A single phenylalanine is the only aromatic residue at this site on RelE, a bacterial addiction module toxin. Around it, helices and a neighbouring strand mix aliphatic side chains with charged and polar ones. The binder is a nanobody, numbered sequentially along its chain. Nothing here is assayed: all structures and effects on binding come from a model.

Target: MSYKVITLSYFDKQAKRLVKKYPSLKQELISLIESLQNNPTQGVGIGNNCFKIRIAIASKGKGKRGGARIISHVHIDKEKVYLLSMYDKAEQENISDLQIKALLNLIH

Starting nanobody: QVQLVETGGGLVQPGGSLRLSCTASGFISSLFPTTWYRQAPGKQRELVAVINYSRTRINYTDSVRGRFTISRDNTKNMVYLQMNSLKPEDTAVYYCNVQGYESWGQGTQVTVSS

This is the structural model for those sequences.
């Protein structure tokens, strides 16, 4: 079984900035994209079939707790995983329910 | 926004060869698998070949296996489809698609005719 991993332009912009700032994130993203195709529900569930995925930033040396976060949405019926947002925990504490819903509206 | 450009199509005789190229704009889009599809007149698009960024997952539809080779140059963000031993049944518009995006370019016409 293989899920299609899809991004929003909002995610792409955030990911581009973070990968330029922390080059080690490029390989983390490649690995995550491949992993999600076979295991779409990674991370901690946060409602609305969304998950918060923790990714280490190797150059910071703090492991996954102090690294980046990716917010995903899993659409089981269509076998798709949407990458909604990516942020550095040090720059942004969390993502609000309102922002998540706004991003979900871009899919539907 | 990702923009997809396919090039390299043309008219060839049976047994001939063509090399198609796919360019996708976008830094993040290049990290996703790239798939070549083709669509003959009156038929649905069908998968031809797929390659992931690290080139560790490469697959072909059965009808082209052994004749077509998908490859990529990650420094140029280019994906290629080398088509050898072409047959009339390979005649179609060929499209590339990046898995993370659901948009299509104009495609490139391949015509195999004696």
């Amino acid at each position: 079984m293989s899920y299609k991993v899809i991004t929003l332009s909002y995610f792409d912009k955030q990911a581009k900035r973070l990968v330029k700032k922390y080059p080690s994130l490029k390989q983390e993203l490649i690995s995550l994209i491949e992993s999600l195709q076979n295991n779409p529900t990674q991370g901690v569930g946060i409602g609305n079939n969304c998950f918060k995925i923790r990714i280490a930033i190797a150059s910071k040396g703090k492991g996954k707790r102090g690294g980046a976060r990716i917010i995903s949405h899993v659409h089981i019926d269509k076998e798709k995983v949407y990458l909604l947002s990516m942020y550095d925990k040090a720059e942004q504490e969390n993502i609000s329910d309102l922002q998540i819903k706004a991003l979900l509206n871009l899919i539907h | 926004q990702v923009q997809l450009v396919e090039t390299g199509g043309g008219l060839v005789q049976p047994g001939g060869s063509l090399r198609l190229s796919c360019t996708a704009s976008g830094f993040i889009s290049s990290l996703f698998p790239t798939t070549w599809y083709r669509q003959a007149p009156g038929k649905q698009r069908e998968l031809v070949a797929v390659i992931n960024y690290s080139r560790t997952r490469i697959n072909y539809t059965d009808s082209v296996r052994g004749r077509f080779t998908i490859s990529r140059d990650n420094t140029k963000n280019m994906v290629y489809l080398q088509m050898n031993s072409l047959k009339p049944e390979d005649t179609a518009v060929y499209y590339c698609n990046v898995q993370g995006y659901e948009s299509w370019g104009q495609g490139t016409q391949v015509t195999v005719s004696s």

At the outset, CDR1 lays Phe27, Ile28, Leu31 and Phe32 against the target, while CDR2 and CDR3 supply the hydrogen bonds. Each candidate alters the working design, the best so far, and every replacement is in the binder.

## Candidate 1

Glycine in place of Tyr101 seems to diminish predicted affinity. This CDR3 tyrosine hydrogen-bonds to the target's Thr7 and Asp12 and rests against Asp12. With glycine, the binder has no reliable pose, so lost contacts and added loop flexibility are both possible causes.

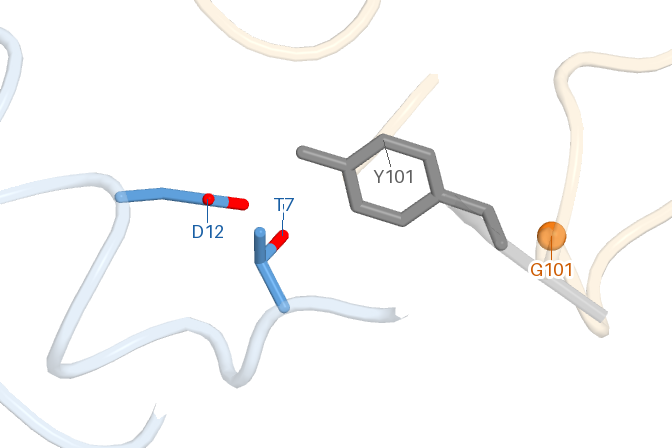
Glycine in place of Tyr101 near target Thr7 and Asp12, with the old side chain gray, the new residue orange and the target blue. The close-ups each come from a single predicted structure, whose polar contacts are dashed; a bond that most other predictions lack is treated as absent in the text.

## Candidate 2

Carrying arginine in place of Ile28 and methionine in place of Gln99, the binder is predicted to bind far less well than the working design. Ile28 lies against the target's Asp12, Ala15 and Lys16; Gln99, in CDR3, touches its Lys4 and hydrogen-bonds to its Gln37. No dependable pose emerges, and neither replacement can be blamed alone.

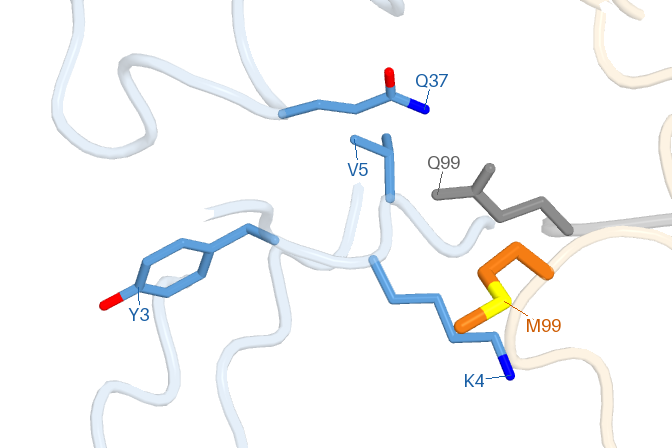
Methionine in place of Gln99, overlaid on the earlier pose, with target Tyr3, Lys4, Val5 and Gln37.

## Candidate 3

Glutamine in place of Tyr53 reduces predicted affinity. The CDR2 tyrosine covers the target's Ile30 and hydrogen-bonds to its Lys26. Glutamine keeps only the Ile30 contact, and CDR1 shifts its contacts a little. A flexible amide probably covers a hydrophobic residue less well than a ring does.

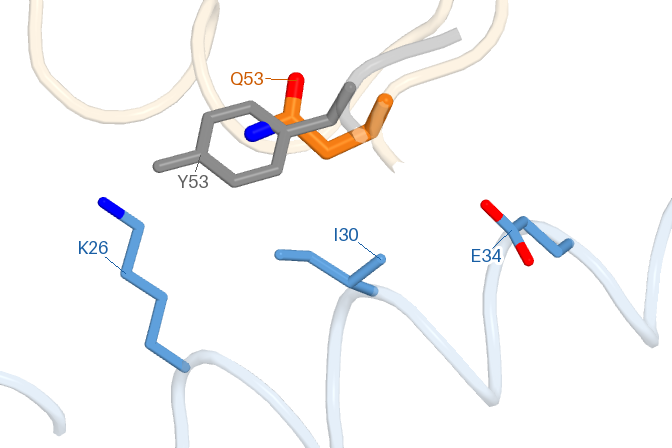
Glutamine in place of Tyr53, with target Lys26, Ile30 and Glu34.

## Candidate 4

With proline in place of Leu31, computed affinity falls sharply. Leucine meets Lys26, Leu29 and Ile30 on a target helix, whereas the proline variant cannot be placed with confidence. Proline reaches less far and constrains the backbone, which may distort CDR1.

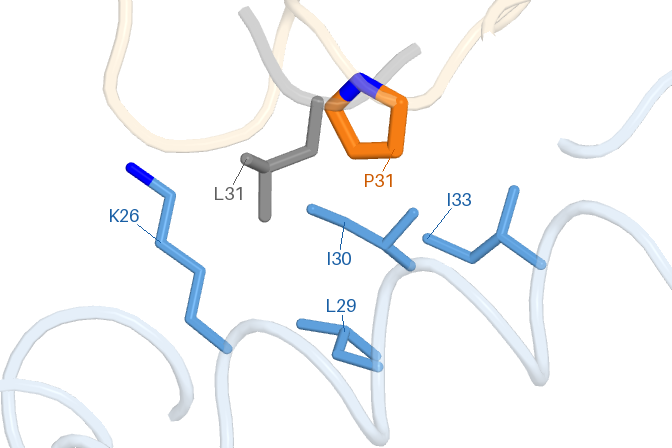
Proline in place of Leu31, with target Lys26, Leu29, Ile30 and Ile33.

## Candidate 5

Isoleucine in place of Leu31 seems to leave predicted affinity about intact. It keeps the target's Lys26 and Ile30 and trades Leu29 for Ile33, while a few contacts elsewhere shift or drop away. Either branched hydrocarbon appears to suit this patch. The working design keeps leucine.

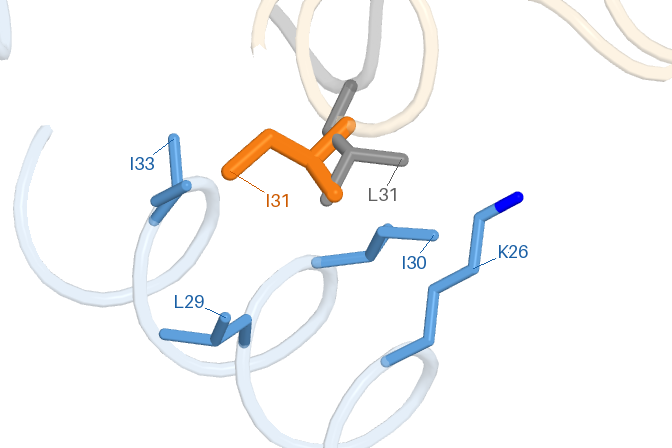
Isoleucine in place of Leu31, with target Lys26, Leu29, Ile30 and Ile33.

## Candidate 6

Carrying aspartate in place of Ile28, the binder is severely impaired in modelled binding. Isoleucine's packing against the target's Asp12, Ala15 and Lys16 gives way to an uncertain pose. Losing hydrophobic surface is a likely cause, perhaps compounded by repulsion from Asp12.

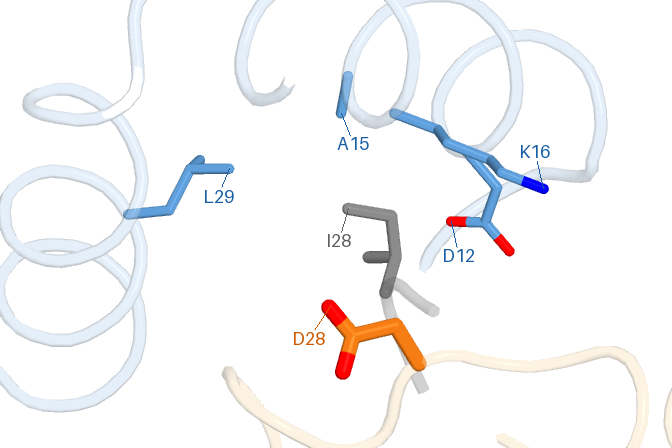
Aspartate in place of Ile28, overlaid on the earlier pose, with target Asp12, Ala15, Lys16 and Leu29.

## Candidate 7

Leucine in place of Phe32 enhances predicted affinity and joins the working design. Both residues touch the target's Val5, Thr7 and Ile33, and the binder's Tyr101 actually loses its hydrogen bond to Asp12. The contacts do not explain the gain, though a smaller side chain may fit more easily between strand and helix.

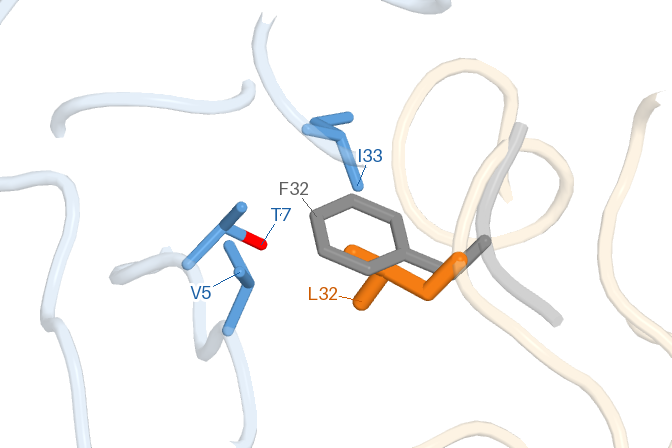
Leucine in place of Phe32, with target Val5, Thr7 and Ile33.

## Candidate 8

With tyrosine in place of Leu32 and arginine in place of Ser54, expected affinity drops steeply. Leu32 fits against the target's Val5, Thr7 and Ile33, and Ser54 in CDR2 hydrogen-bonds to its Glu34 through both backbone and side chain. The variant has no trustworthy pose. Either larger residue could crowd the interface.

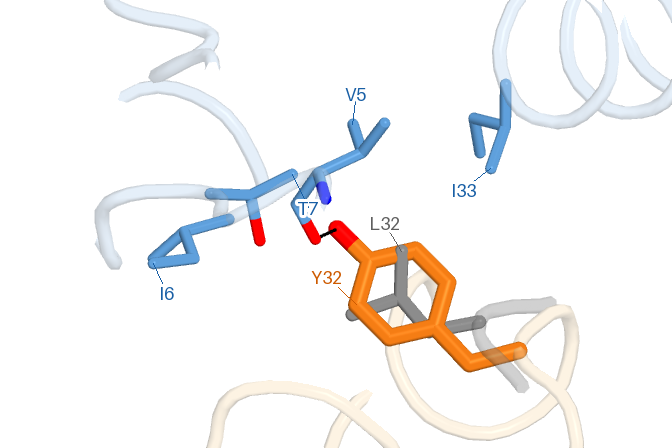
Tyrosine in place of Leu32, with target Val5, Ile6, Thr7 and Ile33.

## Candidate 9

Tyrosine in place of Phe27, together with glutamine in place of Arg57, seems to enhance predicted affinity. The ring stays against the target's Lys16 and Val19 and now reaches Lys20. In CDR2, Arg57 by now only grazes the target's Gln37 and Asn38, whereas glutamine hydrogen-bonds to Gln37. The binder's Ile28 also picks up target Leu29. Both replacements are carried forward, with their separate contributions unknown.

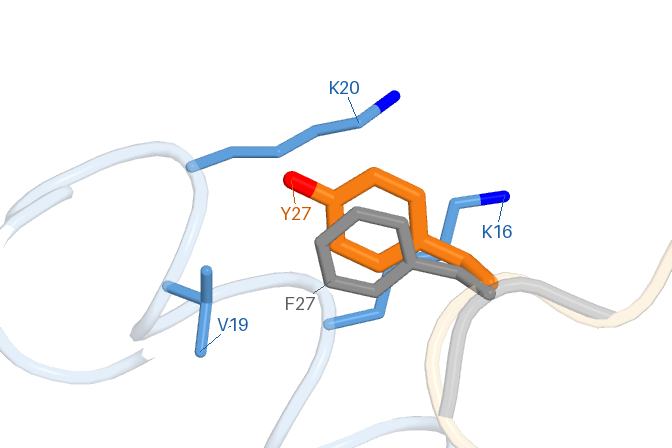
Tyrosine in place of Phe27, with target Lys16, Val19 and Lys20.

## Candidate 10

Carrying methionine in place of Gly100, the binder is computed to bind much more weakly than the working design. This CDR3 glycine just brushes the target's Ile6, and methionine adds only glancing contact with Thr7 and Asp12. The binder's Tyr37 gains a hydrogen bond to target Lys4, but Tyr27 loses Lys20 and Leu31 loses Leu29. The added bulk may shift the binder.

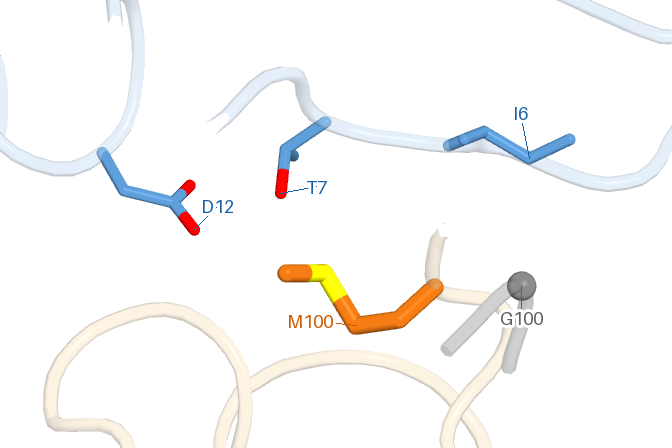
Methionine in place of Gly100, with target Ile6, Thr7 and Asp12.

## Candidate 11

Threonine in place of Ile28 greatly reduces predicted affinity. Isoleucine now nestles among the target's Phe11, Asp12, Ala15, Lys16 and Leu29. Threonine hydrogen-bonds to Thr7 and Asp12 but packs only against Phe11 and Asp12. The new hydrogen bonds, including some from the binder's Tyr101, apparently cannot repay the lost hydrophobic contact.

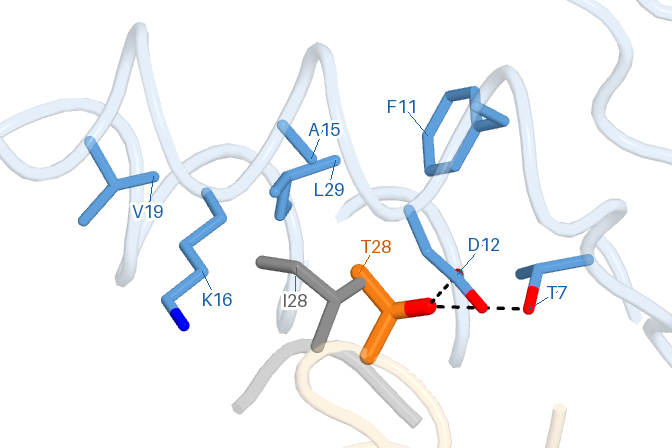
Threonine in place of Ile28, with target Thr7, Phe11, Asp12, Ala15, Lys16, Val19 and Leu29.

## Candidate 12

With isoleucine in place of Tyr53, modelled affinity falls a long way. Tyrosine's contact at this stage is with the target's Ile30, and the variant finds no convincing pose. Hydrophobicity alone seems insufficient; the flat ring may matter.

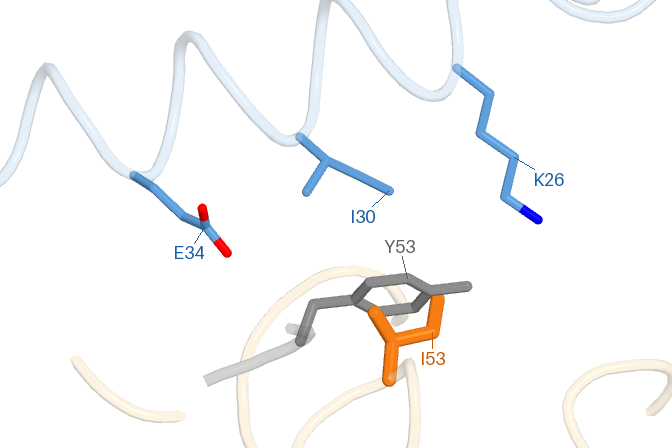
Isoleucine in place of Tyr53, with target Lys26, Ile30 and Glu34.

## Candidate 13

Glutamate in place of Gly100 seems to diminish predicted affinity. Where glycine skims the target's Ile6, glutamate packs against Lys4 and forms a salt bridge with it. However, the binder's Gln99 loses its hydrogen bond to the backbone of target Val5. As with methionine, a side chain here may disturb the fit nearby.

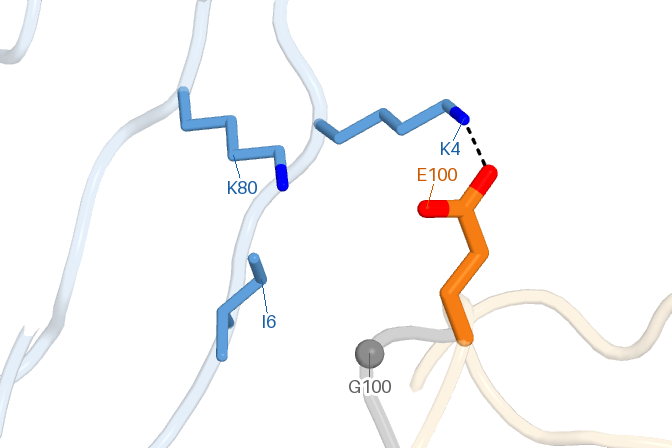
Glutamate in place of Gly100, with target Lys4, Ile6 and Lys80.

## Candidate 14

Carrying histidine in place of Asn52, the binder is heavily impaired in predicted binding. The CDR2 asparagine hydrogen-bonds to the target's Glu34; histidine bonds to Gln37 instead. The binder's Tyr101 gains bonds to target Thr7, but Tyr27, Ile28 and Gln99 each lose a contact, suggesting that the larger ring displaces the interface.

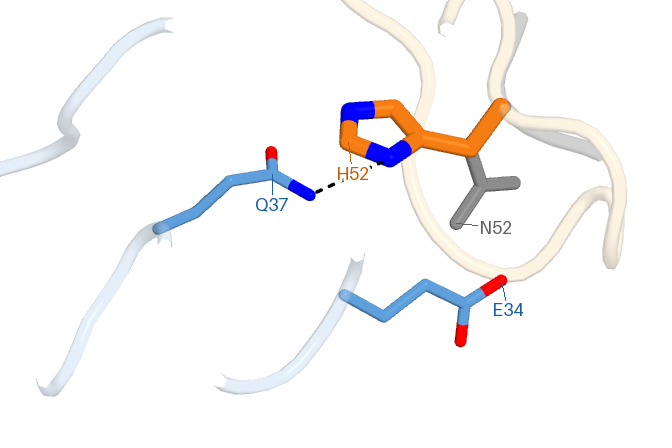
Histidine in place of Asn52, with target Glu34 and Gln37.

## Candidate 15

Asparagine in place of Tyr101 enhances predicted affinity and enters the working design. By now the tyrosine has no steady contact with the target, and neither does asparagine, so contacts offer no explanation. Glycine fared differently here, but in a design where the tyrosine still made hydrogen bonds.

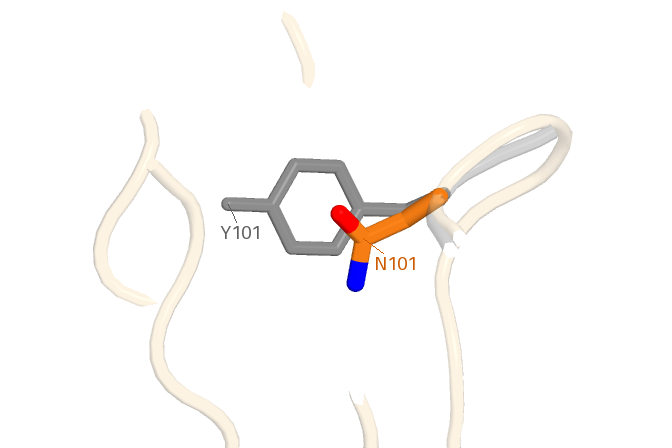
Asparagine in place of Tyr101, with no target residue near enough to draw.

## Candidate 16

With asparagine in place of Tyr53, expected affinity falls. Asparagine still touches the target's Ile30, and the binder's Leu31 gains Lys26, but Ile28 loses target Phe11, Lys16 and Leu29. The tyrosine may help hold the binder at an angle that seats CDR1.

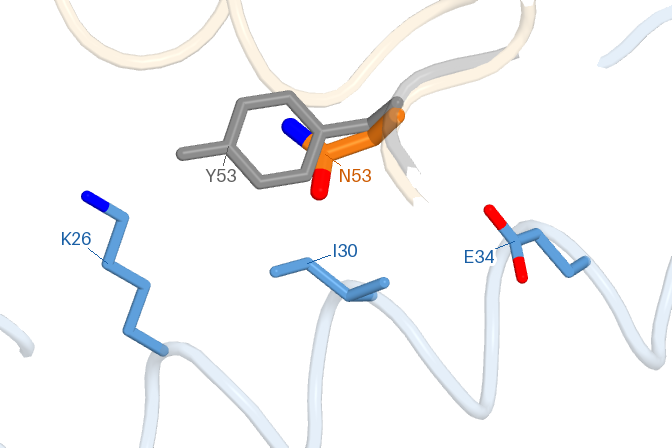
Asparagine in place of Tyr53, with target Lys26, Ile30 and Glu34.

## Candidate 17

Histidine in place of Ile28 seems to diminish predicted affinity greatly. It touches and hydrogen-bonds to the target's Asp12 but gives up Phe11, Ala15, Lys16 and Leu29. The binder's Tyr53 regains its bond to target Lys26, yet a polar residue again appears unable to fill isoleucine's niche.

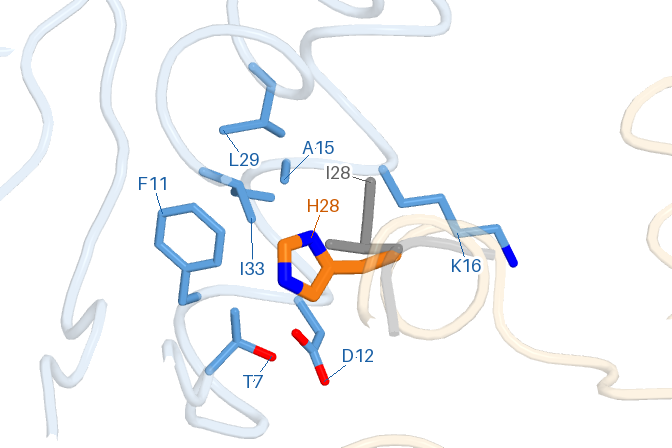
Histidine in place of Ile28, with target Thr7, Phe11, Asp12, Ala15, Lys16, Leu29 and Ile33.

## What the target wants

The best design is candidate 15, which carries Tyr27, Leu32, Gln57 and Asn101. Its modelled interface is confident, and it is predicted to bind far better than the starting nanobody.

Final nanobody: QVQLVETGGGLVQPGGSLRLSCTASGYISSLLPTTWYRQAPGKQRELVAVINYSRTQINYTDSVRGRFTISRDNTKNMVYLQMNSLKPEDTAVYYCNVQGNESWGQGTQVTVSS

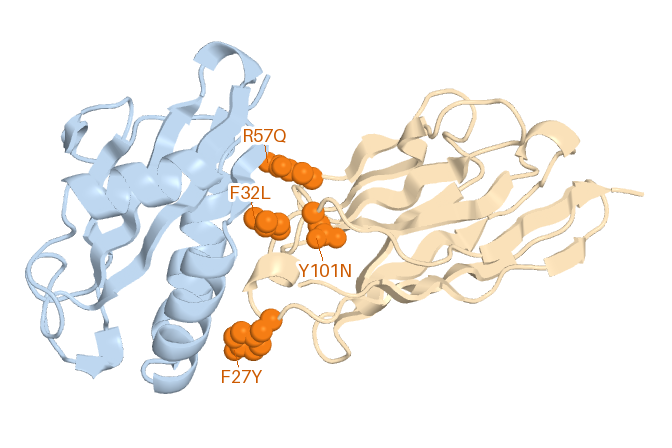
The final complex, with the target pale blue, the binder pale orange and the side chains that differ from the start as orange spheres.

The predictions favor a hydrophobic CDR1: isoleucine at 28 against the target's Phe11, Ala15 and Leu29, leucine or isoleucine at 31 against Ile30, and leucine over phenylalanine at 32 against Val5, Thr7 and Ile33. An aromatic ring at 27 lies along the target's Lys16 and Val19.

In CDR2, they favor tyrosine at 53 over the target's Ile30, small polar residues at 52 and 54 for its Glu34, and glutamine at 57 for its Gln37, although Gln57 is only tested alongside Tyr27. In CDR3, Gln99 bonds to the backbone of target Val5, position 100 does best as glycine, and asparagine suits 101 without steady contact.

The predictions argue against polar or charged residues at 28, proline at 31, histidine at 52, losing the ring at 53 and long side chains at 100. A new hydrogen bond or salt bridge tends not to pay here when it comes at the cost of existing contacts.